# Minibinder edits against a Pseudomonas phage tail assembly protein

The target is a phage tail assembly protein from Pseudomonas.

Target sequence: MNTEAQTPKTNPNEFKLLEPIQAHGEPVLSVTLKRPTVRQCREIGQLPYRIEKDESVGLNLDVVVKYIIVCAGIPGSSVEQMDVTDLNTIGWALAGFFMASPKKQAEEAKAAMEAEASAG

Starting binder sequence: SSFKLSDEEFERRLRERAEKDLKLLEEIAEKLPTMTPEEFKEAFKEVRRKVLPPNALYMLMLVTMLKNGSASVEQAKEMYKQYIEDIIKAQ

All structures and outcomes here come from computational prediction rather than measurement, and real binding may differ.

## Helix 3 and the binder's loops

The first variant, T64->S, is expected to help, and it becomes the working design. In binder helix 3, T64 rests against target W92, whereas S64 lies against target S56 and V57 and hydrogen-bonds to the V57 backbone. Binder F40 also reaches target S56, and binder S70 gains a hydrogen bond to target W92. Dropping the methyl group may let the hydroxyl approach the target strand.

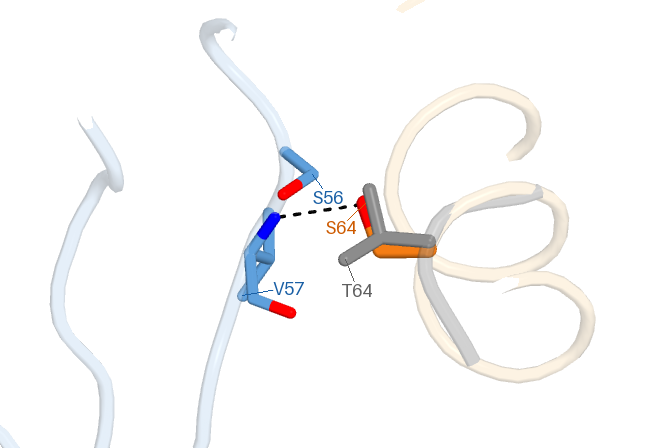
T64->S near target S56 and V57, with the old binder laid onto the new pose, the old side chain gray, the new one orange and target residues blue. Here and below, any dashes link polar atoms that lie close in one sampled model; the text goes by what most predictions agree on, which may be fewer bonds.

With L52->M and S70->L, both in loops, the modelled interface deteriorates sharply. M52 keeps the leucine's contacts with target A109 and M113 but not A112. L70 touches target N88 but gives up the serine's hydrogen bonds to N88 and W92, and the binder shifts on the target. Either edit could be responsible, and neither is kept.

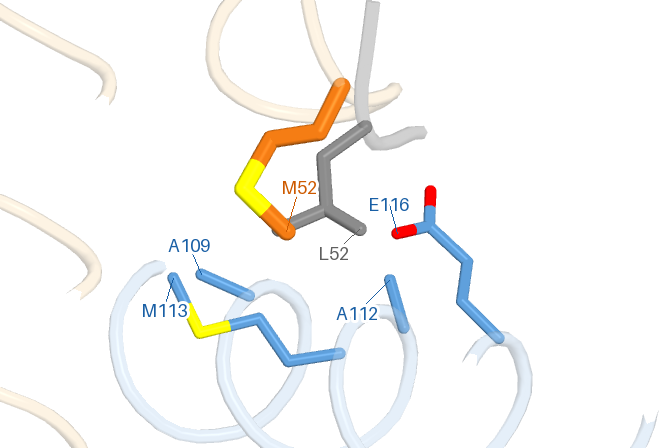
L52->M beside target A109, A112, M113 and E116.

N68->I with Q91->W is predicted to be deleterious. Position 68, in helix 3, only grazes the target with either side chain. At the binder's C-terminus, W91 spreads over target A106, E107 and K110, where glutamine only brushed A106. Binder K4 and D7 lose their salt bridges to target E114 and K110, so the bulky ring may gain its surface at the expense of neighboring contacts.

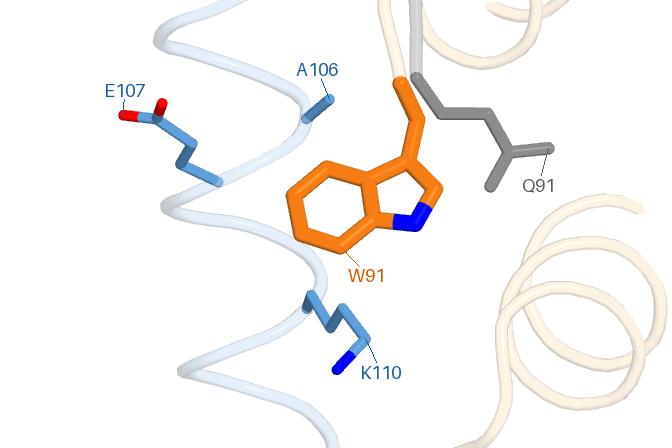
Q91->W beside target A106, E107 and K110.

Predicted binding is weaker for F3->S with L25->F. In the binder's N-terminal loop, F3 lies against target E114 and A117, while the small serine only skims E114 and S118. The salt bridge from binder K4 to target E114 also disappears. Position 25, in helix 1, has no consistent target contact either way, which suggests a role for the lost ring at position 3, though an effect on the fold is possible.

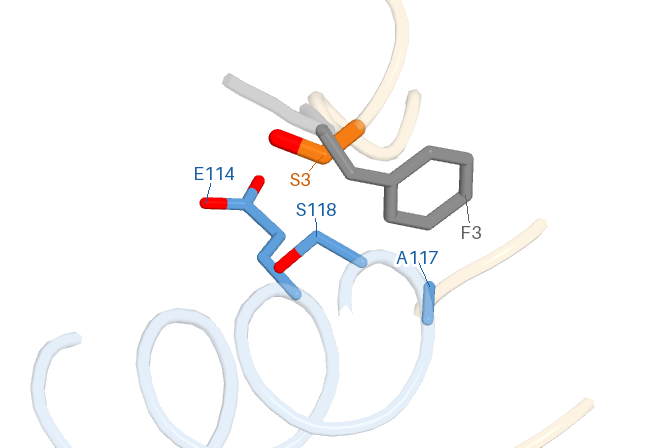
F3->S beside target E114, A117 and S118.

S64->P is expected to hurt badly. Proline loses the serine's contacts with target S56 and V57, including the backbone hydrogen bond, and binder F3, F40 and L52 also lose contacts. Proline cannot donate a hydrogen bond and tends to distort a helix, either of which could explain the result. The working design keeps S64.

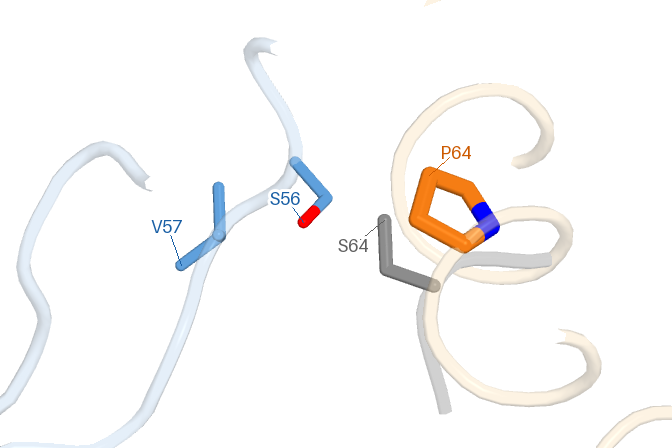
S64->P beside target S56 and V57.

## Helices 2, 3 and 4

The modelled interface deteriorates with M65->Y and E85->M. In helix 3, M65 lies against target W92, but the tyrosine leaves it and only grazes target F15. The binder moves, separating its F40 from target S56 and its F44 from target E55. Position 85, in helix 4, stays clear of the target, so the likelier cause is that a rigid ring fits beside W92 less well than flexible methionine.

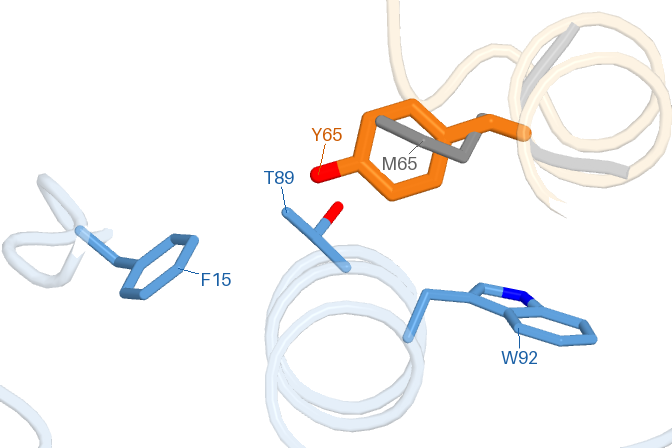
M65->Y near target F15, T89 and W92, with the old binder laid onto the new pose.

R48->L with L52->V makes predicted binding much weaker. Leucine at position 48, in helix 2, cannot replace the arginine's salt bridge to target E55. The shorter V52 keeps target A112 but no longer reaches A109 or M113. Charge pairing and nonpolar contact are lost together, so their shares of the damage cannot be separated.

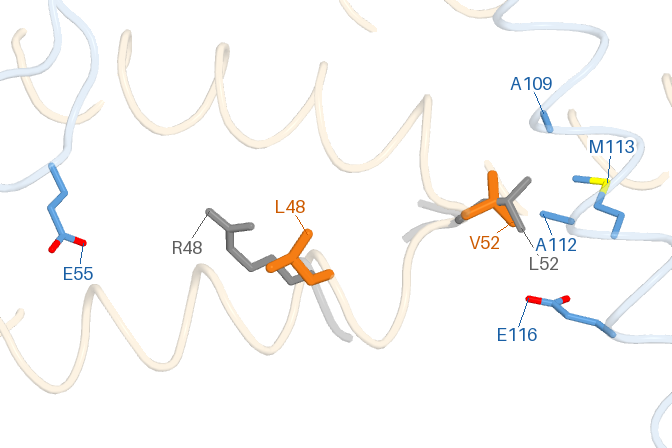
L52->V and R48->L with target E55, A109, A112, M113 and E116.

A90->V, near the end of helix 4, is predicted to be neutral. Alanine touches target P102 and K103, and valine touches only P102. The site seems to accept a little more bulk without rewarding it, and A90 stays.

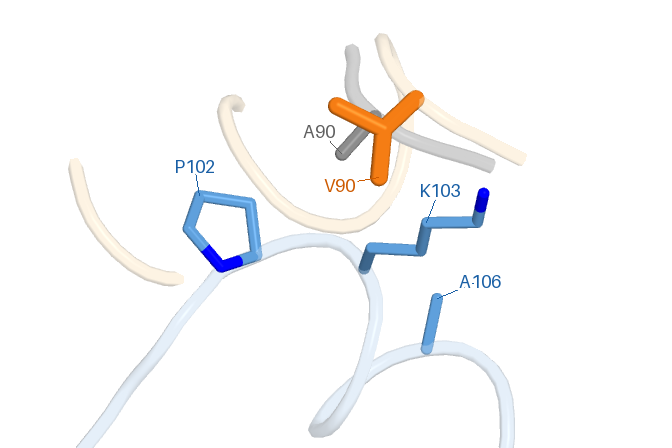
A90->V beside target P102, K103 and A106.

Combining S64->Q with A90->L is predicted to be strongly deleterious. The binder can no longer be placed reliably, so the new contacts are unknown. Both edits enlarge small residues that sit directly against the target, S64 at S56 and V57 and A90 at P102 and K103. Crowding at either site is plausible.

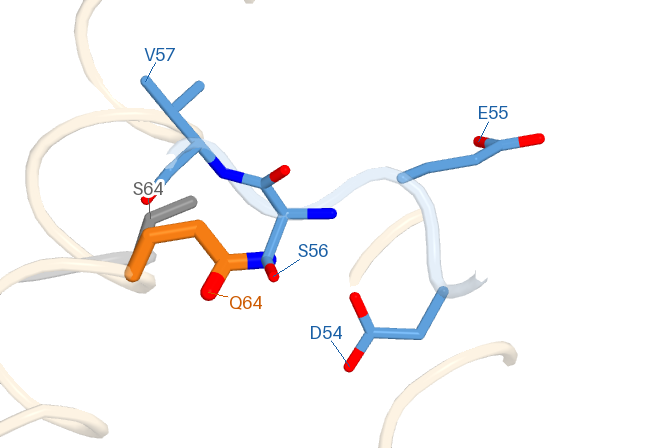
S64->Q near target D54, E55, S56 and V57, with the variant laid onto the earlier design's pose.

## The faces of the target's helices

F10->M with Q91->W is expected to hurt. In binder helix 1, F10 covers target A109, K110 and M113, while methionine trades A109 for E114. W91 lies against target A106, K110 and M113, and binder L5 loses its backbone hydrogen bond to K110. Both variants with W91 disturb contacts at the binder's N-terminus, which casts suspicion on the tryptophan, although it is never tested alone.

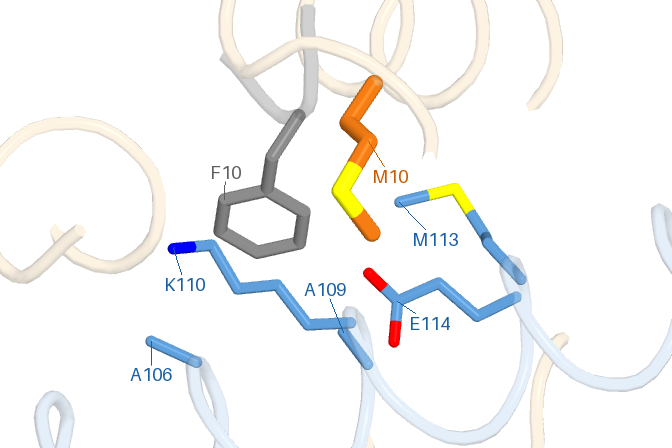
F10->M beside target A106, A109, K110, M113 and E114.

Predicted binding also weakens with M61->S and K89->Y. From helix 3, M61 reaches target W92, A95 and G96, and serine holds none of these contacts. Nearby binder L57 loses target M99. Position 89, in helix 4, does not engage the target with either residue, so the loss of a long nonpolar side chain at 61 is the more likely explanation.

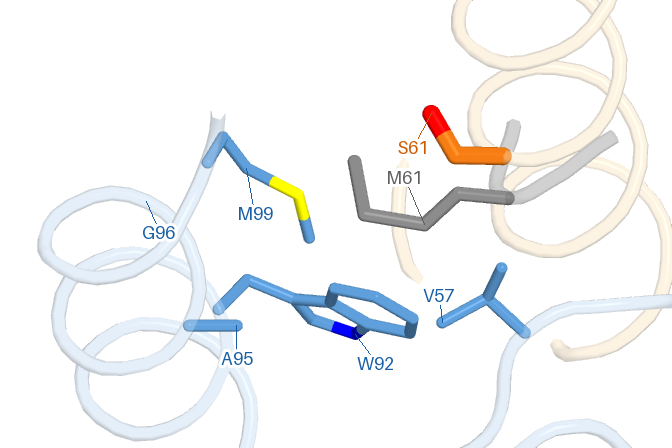
M61->S beside target V57, W92, A95, G96 and M99.

## Target residues 54 to 57 and K110

With F44->L and N55->H, the modelled interface improves greatly, and both edits enter the working design. In helix 2, F44 contacts target E55 and S56, whereas L44 contacts D54 and S56. In helix 3, H55 lightly touches target Q105 and A109, which asparagine did not engage. Binder F10, P54 and M61 gain target A106, A112 and V57, respectively, although binder K4 loses its salt bridge and P54 its hydrogen bond to target Q105. The smaller leucine may let the binder seat better, but neither edit can be credited alone.

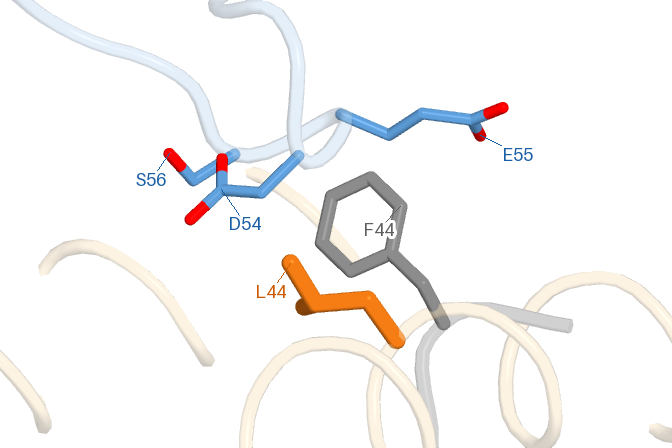
F44->L beside target D54, E55 and S56.

E39->D with L60->K is predicted to be beneficial, and this pair is also carried forward. In helix 3, L60 only brushes target E55 and V57, while K60 forms a salt bridge with E55. Binder L44 now touches that glutamate too. Position 39, in helix 2, makes no lasting target contact, so the gain probably comes from placing a positive charge by an acidic patch, though the edits are not tested apart.

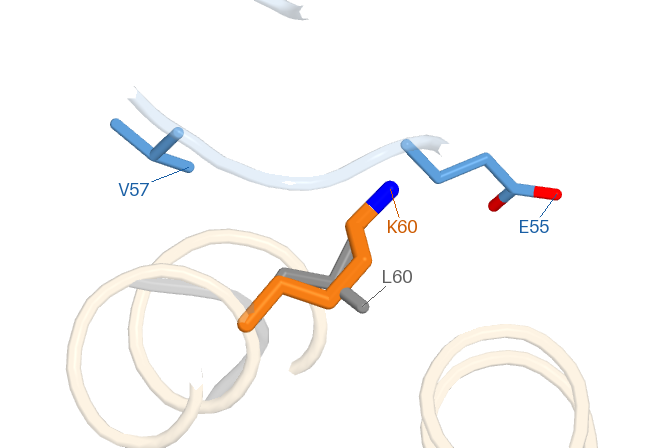
L60->K beside target E55 and V57.

D7->Q leaves predicted binding essentially unchanged. The aspartate in binder helix 1 forms a salt bridge with target K110, and the uncharged glutamine makes no regular contact. This ion pair appears to contribute little, perhaps because water competes for it. The working design retains D7.

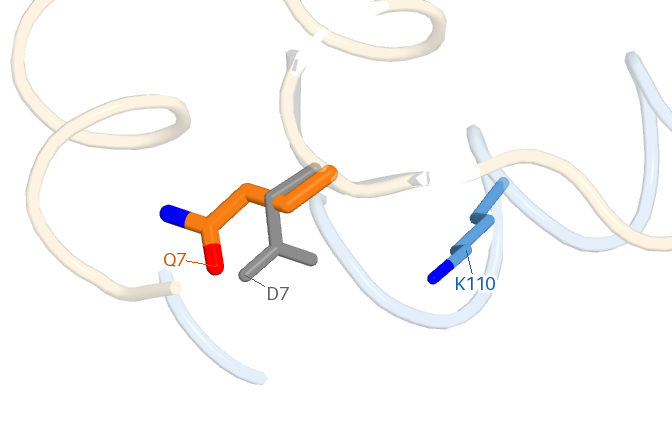
D7->Q beside target K110.

F40->R is expected to hurt severely. In helix 2, F40 lies against target D54 and S56, but arginine settles on neither, and binder L44 also loses D54. A positive charge near the acidic patch is evidently not enough. This position seems to need the flat, nonpolar surface of the ring.

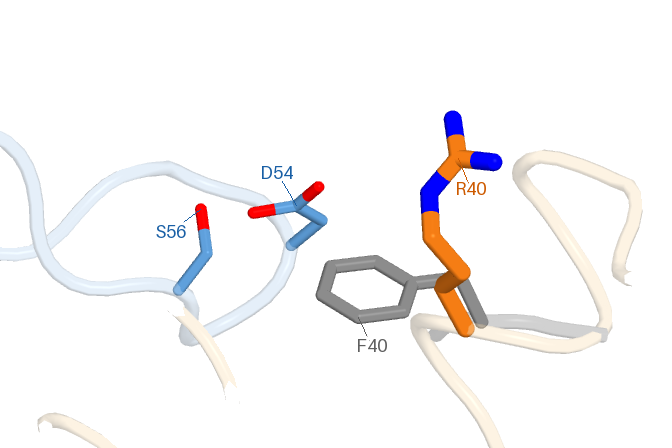
F40->R beside target D54 and S56.

## Around target V57, W92 and M99

The modelled interface deteriorates markedly with L52->G and S70->Q. Glycine gives up the leucine's contacts with target A109, A112 and M113, and binder R17 loses target M113 and its salt bridge to E116. Q70 still touches target N88 and W92 and hydrogen-bonds to W92, but loses the bond to N88. The missing side chain at 52 looks like the larger disruption, although both edits may contribute.

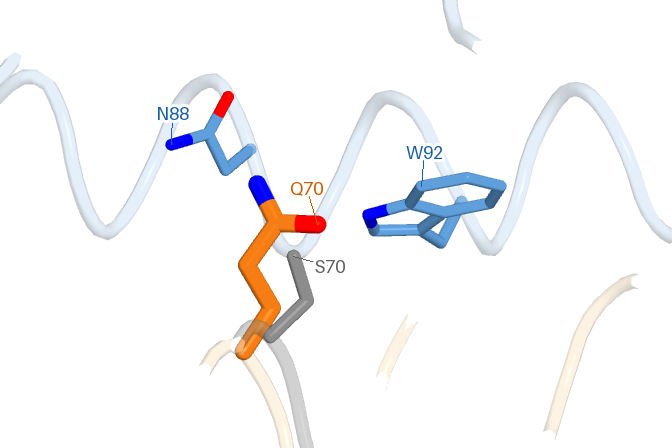
S70->Q beside target N88 and W92.

For S64->D, predicted binding is much weaker. Aspartate lies against target S56 and V57 but lacks the serine's hydrogen bond to the V57 backbone, and binder F40 and L44 both lose target D54. A carboxylate cannot normally donate that bond, and it may be repelled by the nearby target D54 and E55. S64 is kept.

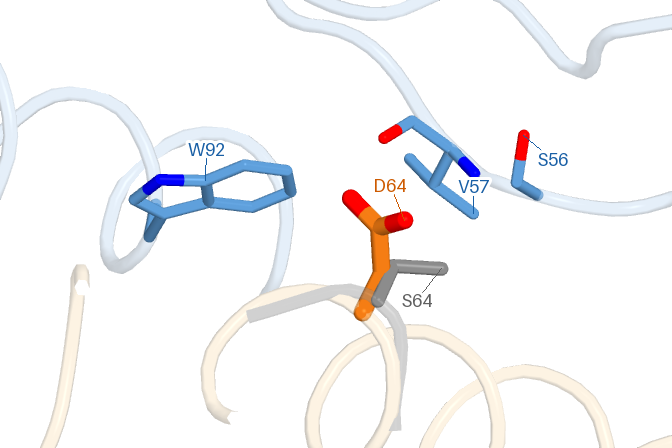
S64->D beside target S56, V57 and W92.

H55->F with L57->T, both in helix 3, is predicted to be deleterious. F55 rests on target A109, where histidine lightly touched A109 and Q105. T57 still contacts target M99, but with a smaller, more polar side chain than leucine. Binder R17, L44 and P54 lose target M113, D54 and A112, respectively. The contacts at the edited sites do not clearly explain the outcome.

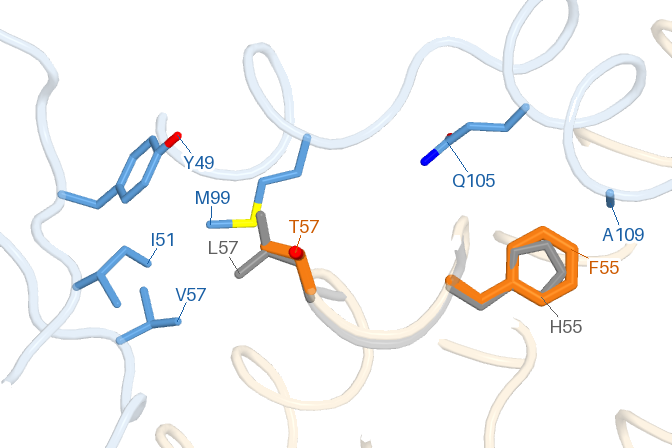
L57->T and H55->F with target Y49, I51, V57, M99, Q105 and A109.

## The interface as a whole

The best design overall carries E39->D, F44->L, N55->H, L60->K and T64->S. Its modelled interface is confidently placed and much improved over the start.

Final binder sequence: SSFKLSDEEFERRLRERAEKDLKLLEEIAEKLPTMTPEDFKEALKEVRRKVLPPHALYMKMLVSMLKNGSASVEQAKEMYKQYIEDIIKAQ

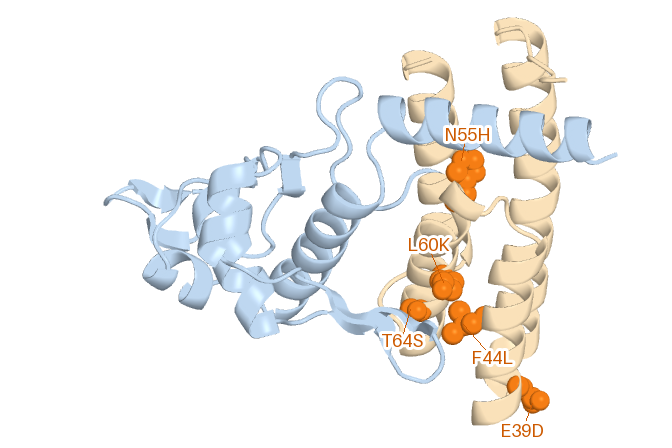
The whole final complex, with the target pale blue, the binder pale orange and the side chains that differ from the start as orange spheres.

At target residues 54 to 57, the predictions favor a mix of shape and charge. Binder F40 and L44 supply nonpolar surface, and binder R48 and K60 supply positive charges for target E55. Position 64 does best with a small hydrogen-bond donor for the target V57 backbone: serine is preferred to threonine, and far preferred to proline or aspartate.

Along the target's helices, the predictions favor keeping nonpolar side chains: binder L57, M61 and M65 against target W92 and M99, and binder F3, F10 and L52 against the stretch from target A106 to A117. Binder S70 offers a small hydroxyl to target N88 and W92, and alanine suffices at position 90. Most of these preferences rest on paired edits and are therefore less certain, as is the value of binder H55.

The predictions argue against arginine at binder position 40, proline or a negative charge at 64, and probably against replacing L52, shortening M61, or adding large rings at 65 and 91. The salt bridge from binder D7 appears dispensable, so the models favor a close fit on the target's strand and helices over simply adding bulk or charge.